# A minibinder against a Lasiini DUF4806 domain-containing protein

The binder covered a strongly basic surface of its target, a DUF4806 domain-containing protein from Lasiini. Lysines and arginines from helices and loops surrounded a hydrophobic patch built from a tryptophan and nearby leucines. The binder was a 79-residue minibinder with four helices. Nothing was tested in the laboratory, so all structures and effects on binding are model predictions.

Target sequence: MIIINLCRLNRFLLPHEKIIIRPADLPALPLTTEEELEKFEKYLSKDDNAGATICYMSQIIGPKDNIKEATYKILRKLISNTLAADFTLKGGKNLSKKCFEKLMLYEVVQGAILEKRSETEVPEIDAATSLWLKQALWRRQDDGSLGKRIKK

Starting binder: SAKKLRKLLKKMKKLRKKYRKYEKNEDEEIEDEIKELAEEINKLVNELLTPEEAKEFYAIMDDALDFDEAFEKVEALLQ

Co-folded model of the target and the binder:
């Protein structure tokens, strides 16, 4: 919510800008490792970077995308299926899965959708994200096959 | 052959059933079963499909909005 307001303020201050520029120092996407994710989280901790990233990501949402389609497009751009398999939205108590909703990355997902679709209910984004993360196990992994076996 | 392709679709139906359980209860045992079944499916895809068909199979699995959409498209691919 707060990050979407930064994106709108940027557009207000620069009303003649028609092209949304890739933010300076934006890491390579999608993120494939926890180390890359940690670095991106630090990058996003600065409000200007977060706002610019939200504006940049919102461009991929098509005008006819439903919320599930829009959410999936943004998630695919941000993280690999292999990395996604380490997460659930709330974090797992029975599976040593990490909590996705606490990430600054997730604020970017929500902000990009709300920038294009301001009427969107956050629980719809949450539901789509939770499902997408759970589905990582049957999507194509970095080695080109289905499923990731978690080491150790 | 047609019976090997039916074996693949049967494994896909089994994966769907396991995945529906996983959605209700994110249990480590169910996750391990899903991973093992995915490996079996990978083997069948590589054994039975041409490289072009296999590429399309994995694209379907990656792009679908849910398993039911993925299954329908895979079924159509194999017809």
């Amino acid at each position: 919510m707060i990050i979407i307001n930064l994106c709108r303020l940027n557009r207000f201050l620069l009303p003649h800008e028609k092209i949304i520029i890739r933010p300076a120092d934006l890491p390579a996407l999608p993120l494939t490792t926890e180390e890359e994710l940690e670095k991106f989280e630090k990058y996003l901790s600065k409000d200007d970077n977060a706002g610019a990233t939200i504006c940049y990501m919102s461009q991929i949402i098509g005008p006819k995308d439903n919320i599930k389609e829009a959410t999936y497009k943004i998630l695919r751009k941000l993280i690999s299926n292999t990395l996604a398999a380490d997460f659930t939205l709330k974090g797992g108590k029975n599976l040593s899965k990490k909590c996705f909703e606490k990430l600054m990355l997730y604020e970017v997902v929500q902000g990009a959708i709300l920038e294009k679709r301001s009427e969107t209910e956050v629980p719809e984004i949450d539901a789509a994200t939770s499902l997408w993360l759970k589905q990582a196990l049957w999507r194509r992994q970095d080695d080109g096959s289905l499923g990731k076996r978690i080491k150790k | 052959s047609a019976k090997k392709l039916r074996k693949l679709l049967k494994k896909m139906k089994k994966l769907r059933k396991k995945y529906r359980k996983y959605e209700k209860n994110e249990d480590e045992e169910i996750e391990d079963e899903i991973k093992e079944l995915a490996e079996e499916i990978n083997k069948l895809v590589n054994e039975l499909l041409t490289p072009e068909e296999a590429k399309e199979f994995y694209a379907i699995m990656d792009d679908a909005l849910d398993f039911d959409e993925a299954f329908e498209k895979v079924e159509a691919l194999l017809q």

Each trial edited the binder and was compared with the best design so far, initially the starting sequence.

## Helix 3 and the target's arginines

Trial 1 put glutamate in place of Ala59 and glycine in place of Asp62, and predicted affinity fell sharply. No reliable pose emerged. Asp62 had formed a salt bridge with target Arg140 and hydrogen bonds with Arg76 and Asn81, while Ala59 only grazed Arg140. Glycine lacks a carboxylate and destabilizes helices, which may have contributed.

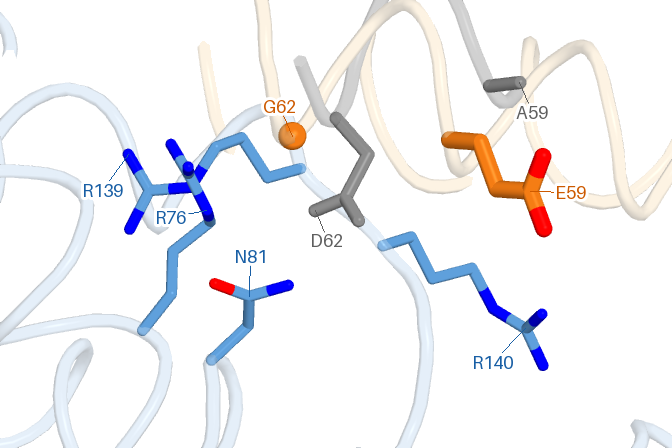
Glycine at 62 and glutamate at 59 near target Arg76, Asn81 and Arg140, with old side chains gray, new ones orange and target residues blue. Throughout, dashed lines are the polar contacts of just the one model drawn; the text follows the consensus of the predictions, so the two can differ.

In trial 2, arginine in place of Glu31 and glutamate in place of Asp62 were predicted to be very harmful. The model could not place the binder with confidence. Glu31, on helix 2, had paired with target Lys97, so the charge reversal was a likelier cause than the longer acid at 62.

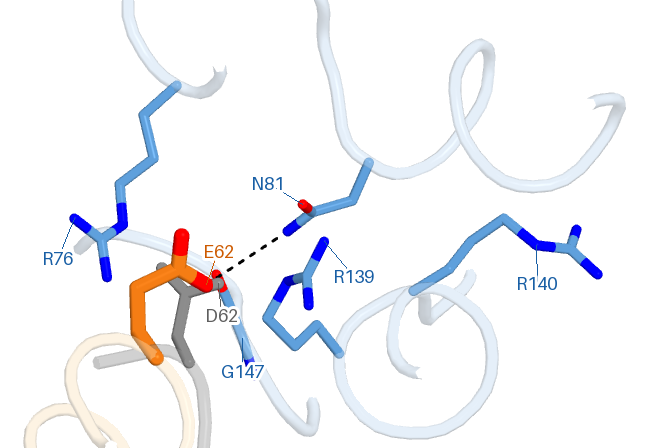
Glutamate in place of Asp62, with target Arg76, Asn81 and Arg140.

Trial 3 combined lysine in place of Leu15, leucine in place of Asn25, tryptophan in place of Tyr58 and tyrosine in place of Ala64. Predicted affinity decreased greatly, and the pose was uncertain. Only Tyr58 had made substantial contact, against target Arg140, Ser145 and Leu146. A larger ring may not have fitted, though the other edits could equally have been responsible.

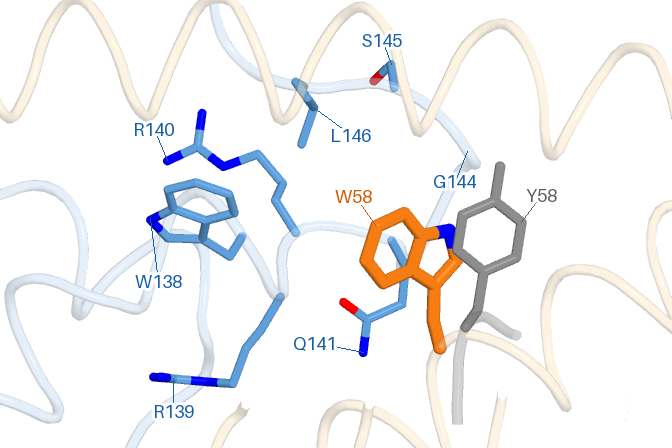
Tryptophan in place of Tyr58, with target Arg140, Ser145 and Leu146.

With glutamine in place of Asn42 and leucine in place of Met61, trial 4 was much less likely to bind, by the model. Gln42 kept the hydrogen bond to the target's Leu146 backbone, and Leu61 still lay against Trp138 and Leu146. Binder Asp62 lost its bond to Asn81, but the contacts hardly explained so large a drop.

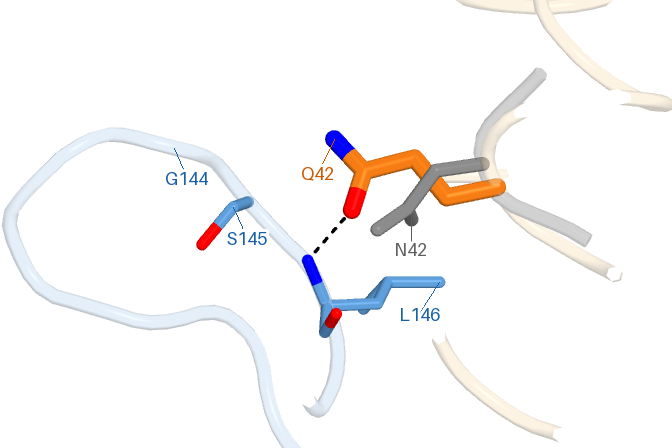
Glutamine in place of Asn42, with target Gly144, Ser145 and Leu146.

## The target's Lys134 and Trp138 helix and its surroundings

Trial 5 introduced phenylalanine in place of Tyr19 and tyrosine in place of Asp63, and predicted affinity rose sharply. On helix 1, Phe19 gave up hydrogen bonds to the target backbone but kept its packing on Lys134, Gln135 and Trp138 and also reached Leu131. Tyr63 rested against target Arg76, replacing a salt bridge and a backbone hydrogen bond. Nonpolar contact may have suited these sites better, though neither edit was tested alone. Both were carried forward.

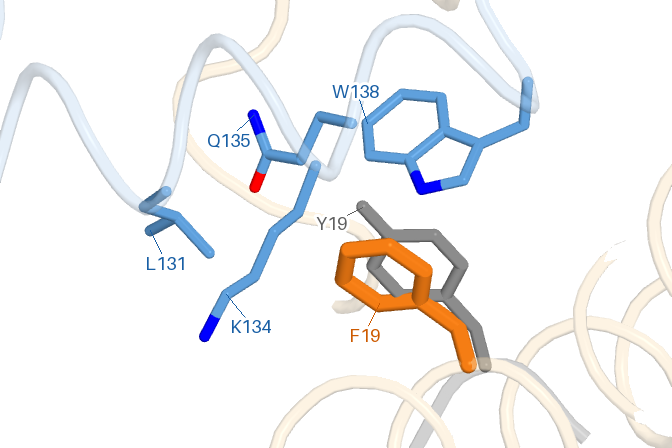
Phenylalanine in place of Tyr19, with target Leu131, Lys134, Gln135 and Trp138.

Aspartate in place of Lys24 and leucine in place of Met61, in trial 6, caused a large decrease in predicted affinity. Position 24 had no lasting target contact either way. Met61 had packed against target Trp138 and Leu146, whereas Leu61 only brushed Trp138 and Arg139, and binder Phe19 lost Leu131. Looser packing in this design was a plausible cause.

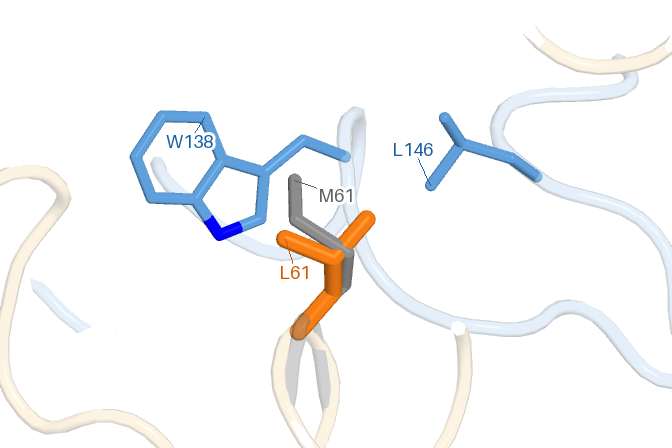
Leucine in place of Met61, with target Trp138 and Leu146.

Trial 7 used alanine in place of Asn25, lysine in place of Glu36, tyrosine in place of Glu39 and arginine in place of Tyr63, and predicted affinity fell. The first three positions had little or no target contact. Arg63 brought a positive charge beside target Arg76, and binder Asn42 lost its hydrogen bond to Leu146. Making the binder more positive probably suited this basic surface poorly.

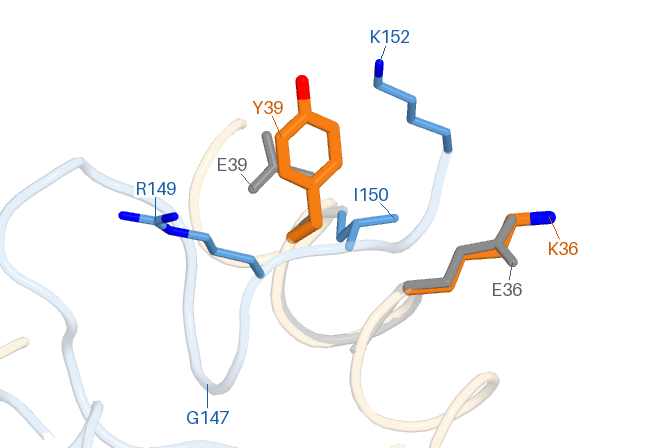
Tyrosine at 39 and lysine at 36, with target Gly147, Arg149 and Ile150.

Trial 8, with phenylalanine in place of Tyr22 and glutamine in place of Glu26, was predicted to be strongly harmful. Tyr22 had lain against target Lys134 and Leu137, but Phe22 touched Leu95 instead. In the adjoining loop, neutral Gln26 still met Lys134 but lost the salt bridge and the contact with Thr88. A weaker hold on Lys134 may have been the cost.

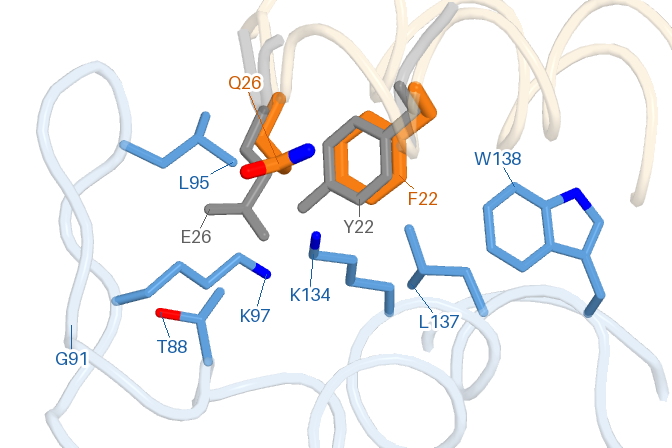
Glutamine at 26 and phenylalanine at 22, with target Thr88, Leu95, Lys134 and Leu137.

Trial 9 brought phenylalanine in place of Glu28, alanine in place of Ile34, glutamate in place of Tyr58 and glutamate in place of Asp66. Predicted affinity fell steeply, with no dependable pose. Positions 28 and 66 had been marginal, but Ile34 had covered target Leu137 and Tyr58 had covered Leu146. Removing both large side chains probably cost hydrophobic packing.

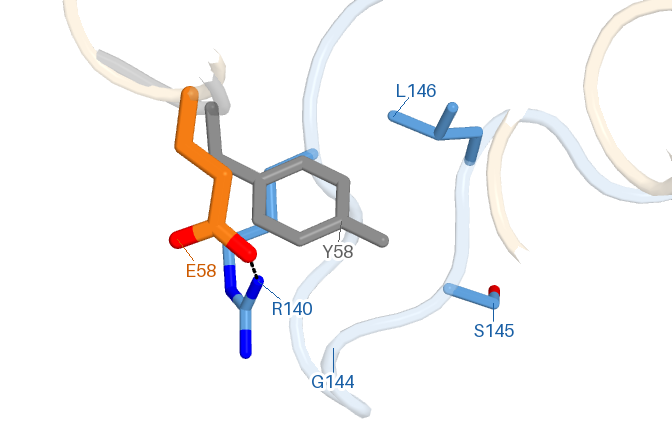
Glutamate in place of Tyr58, with target Arg140, Ser145 and Leu146.

## Helix 2 and the target's C-terminal loop

Trial 10 put arginine in place of Lys35, valine in place of Ala38, glutamate in place of Asp62 and methionine in place of Phe67. Predicted affinity increased. Arg35 exchanged contact with target Ile150 for Leu137 and Arg149, despite sitting near positive Lys97. The larger Val38 reached Trp138 as well as Leu146, and Met67 stayed on Trp138. Glu62 kept the bond to Asn81 and formed its salt bridge with Arg76 instead of Arg140. Fuller packing may have helped, but no edit could be singled out. All four were kept.

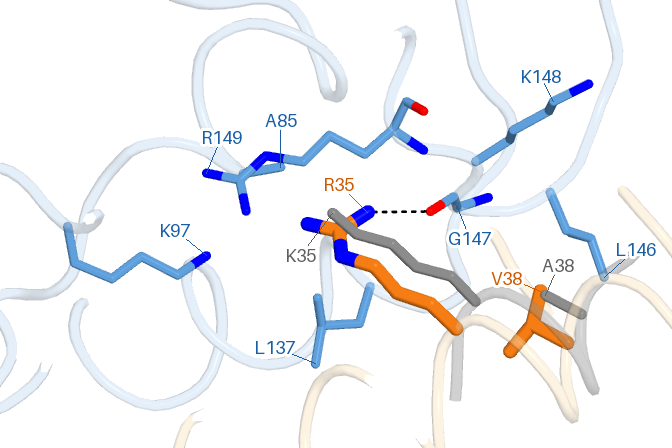
Arginine at 35 and valine at 38, with target Lys97, Leu137, Leu146 and Arg149.

Arginine in place of Glu31 and valine in place of Ile41 made trial 11 far less likely to bind, by the model. Arg31 still touched target Leu137 but lost the Lys97 salt bridge, while position 41 lost only a faint contact with Leu146. Together with trial 2, this suggested a preference for an acid at 31.

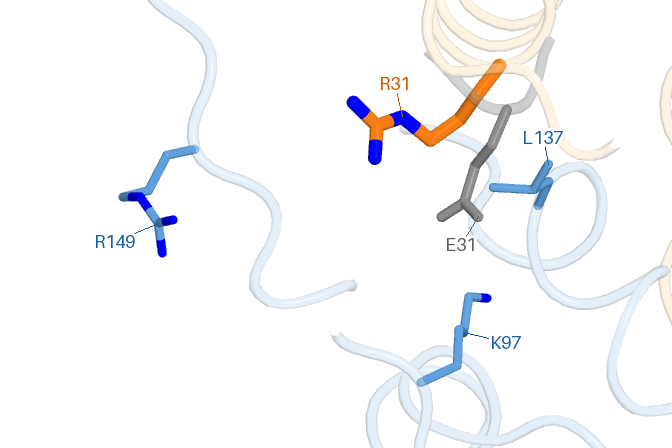
Arginine in place of Glu31, with target Lys97, Leu137 and Arg149.

In trial 12, glutamate in place of Lys24 and leucine in place of Met61 were predicted to be helpful, and both were carried forward. Glu24 made no steady contact, and Leu61 kept target Trp138 but lost Leu146. Binder Asp32 gained a salt bridge with Arg149, and Arg35 and Val38 reached Gly147, although Glu62 lost its salt bridge. The contrast with trial 6 might reflect the newly added Val38 and Met67 around Trp138, or glutamate suiting helix 1 better than aspartate.

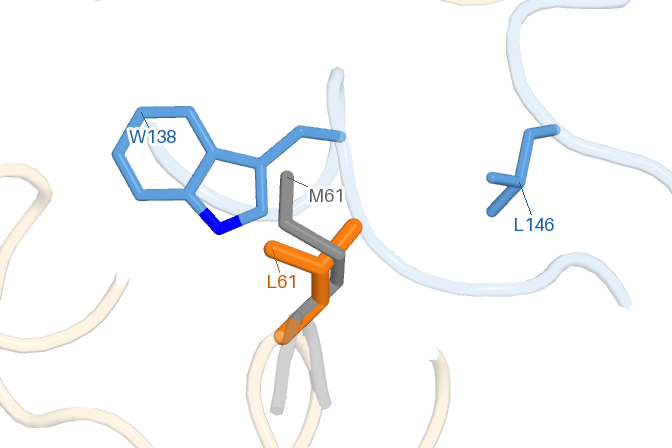
Leucine in place of Met61, with target Trp138 and Leu146.

Trial 13 tried methionine in place of Arg35 and histidine in place of Tyr63, and predicted affinity decreased sharply. Arg35 had hydrogen-bonded to the backbone of target Gly147 and Lys148 and packed on Leu137 and Arg149, whereas Met35 only lay against Lys148. His63 still met Arg76, with a smaller ring. The contacts alone could not assign the loss to either edit.

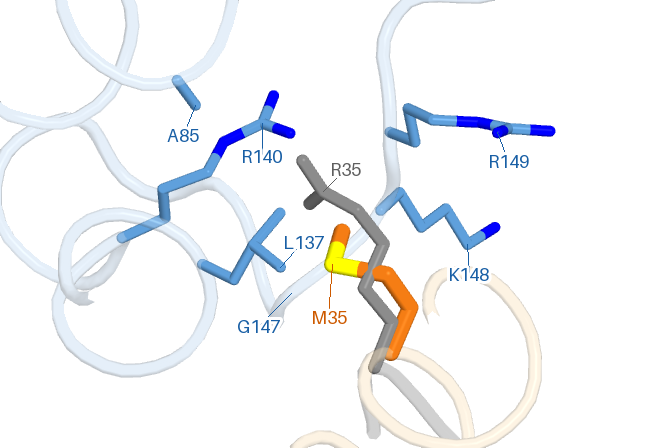
Methionine in place of Arg35, with target Leu137, Gly147, Lys148 and Arg149.

## Around the target's Trp138 and Tyr72

Trial 14 combined tyrosine in place of Phe19, glutamate in place of Asp32, aspartate in place of Asn42 and glutamate in place of Phe57. Predicted affinity fell a long way, and the binder shifted. Tyr19 hydrogen-bonded to the target's Trp138 backbone but packed only on Gln135. Glu32 lost the Arg149 salt bridge, Asp42 moved from Leu146 to Arg149, and Glu57 made no steady contact. The result fitted a preference for phenylalanine at 19 without isolating it.

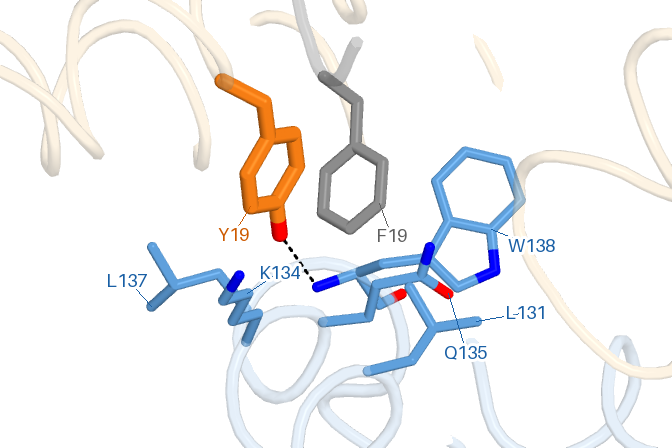
Tyrosine in place of Phe19, with target Leu131, Lys134, Gln135 and Trp138.

Methionine in place of Arg35 and serine in place of Leu61, in trial 15, were predicted to be harmless but brought no clear gain, and were not kept. Met35 again lacked the hydrogen bonds, touching target Lys148 and Ile150. Ser61 still met Trp138, and binder Met12, Leu15 and Phe57 closed in on that ring, perhaps compensating. Arg35 therefore seemed replaceable, which cast suspicion on His63 in trial 13.

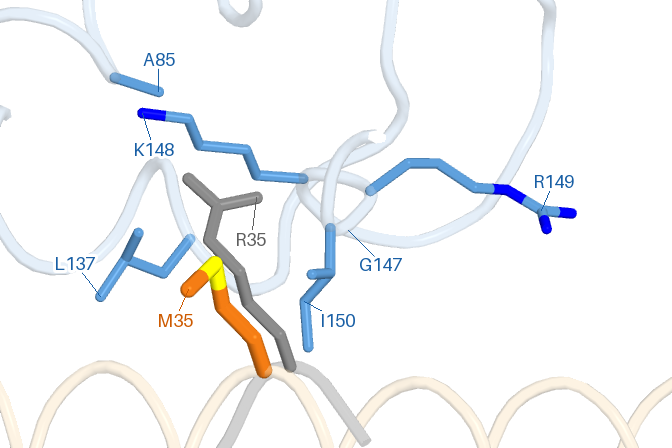
Methionine in place of Arg35, with target Leu137, Lys148 and Ile150.

Trial 16 put tyrosine in place of Glu26 and valine in place of Leu65, and predicted affinity decreased greatly. Tyr26 touched target Lys97, giving up Thr88 and the Lys134 salt bridge. In the loop after helix 3, the shorter Val65 kept Lys68 and a backbone hydrogen bond to Tyr72 but no longer packed on Glu69 or Tyr72. Either loss could have mattered.

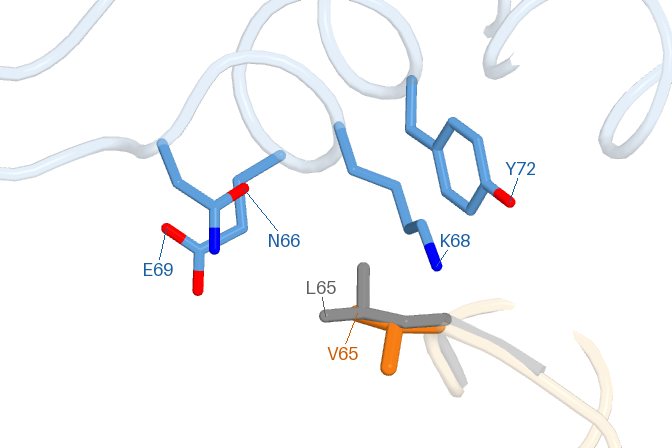
Valine in place of Leu65, with target Lys68, Glu69 and Tyr72.

## What the predictions favored

The best design overall came from trial 12, with a confidently modelled interface and predicted affinity far above the start. It carried Phe19, Glu24, Arg35, Val38, Leu61, Glu62, Tyr63 and Met67.

Final binder: SAKKLRKLLKKMKKLRKKFRKYEENEDEEIEDEIRELVEEINKLVNELLTPEEAKEFYAILEYALDMDEAFEKVEALLQ

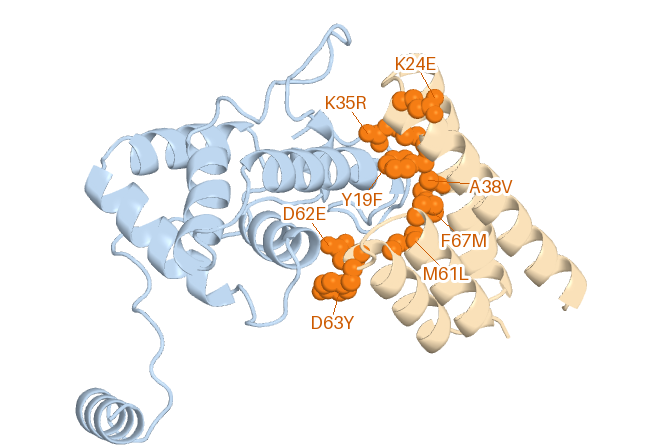
The final complex, with the target pale blue, the binder pale orange and side chains that differ from the start as orange spheres.

Edits always came in groups, so individual preferences remained inferences. The predictions favored nonpolar cover for target Trp138, Leu137 and Leu146, supplied by binder Phe19, Tyr22, Ile34, Val38, Tyr58 and Met67. At the edge, they favored tyrosine at 63 against target Arg76 and leucine at 65 against Tyr72. They also favored acids at binder positions 26, 31 and 32, facing target Lys134, Lys97 and Arg149, and at 62 near Arg76 and Asn81. Positions 35 and 61 accepted different side chains depending on the rest of the design. The changes to avoid were positive charge at 31 or 63, loss of the acid at 26 or 62, replacement of Tyr58, and smaller side chains at 34 or 65.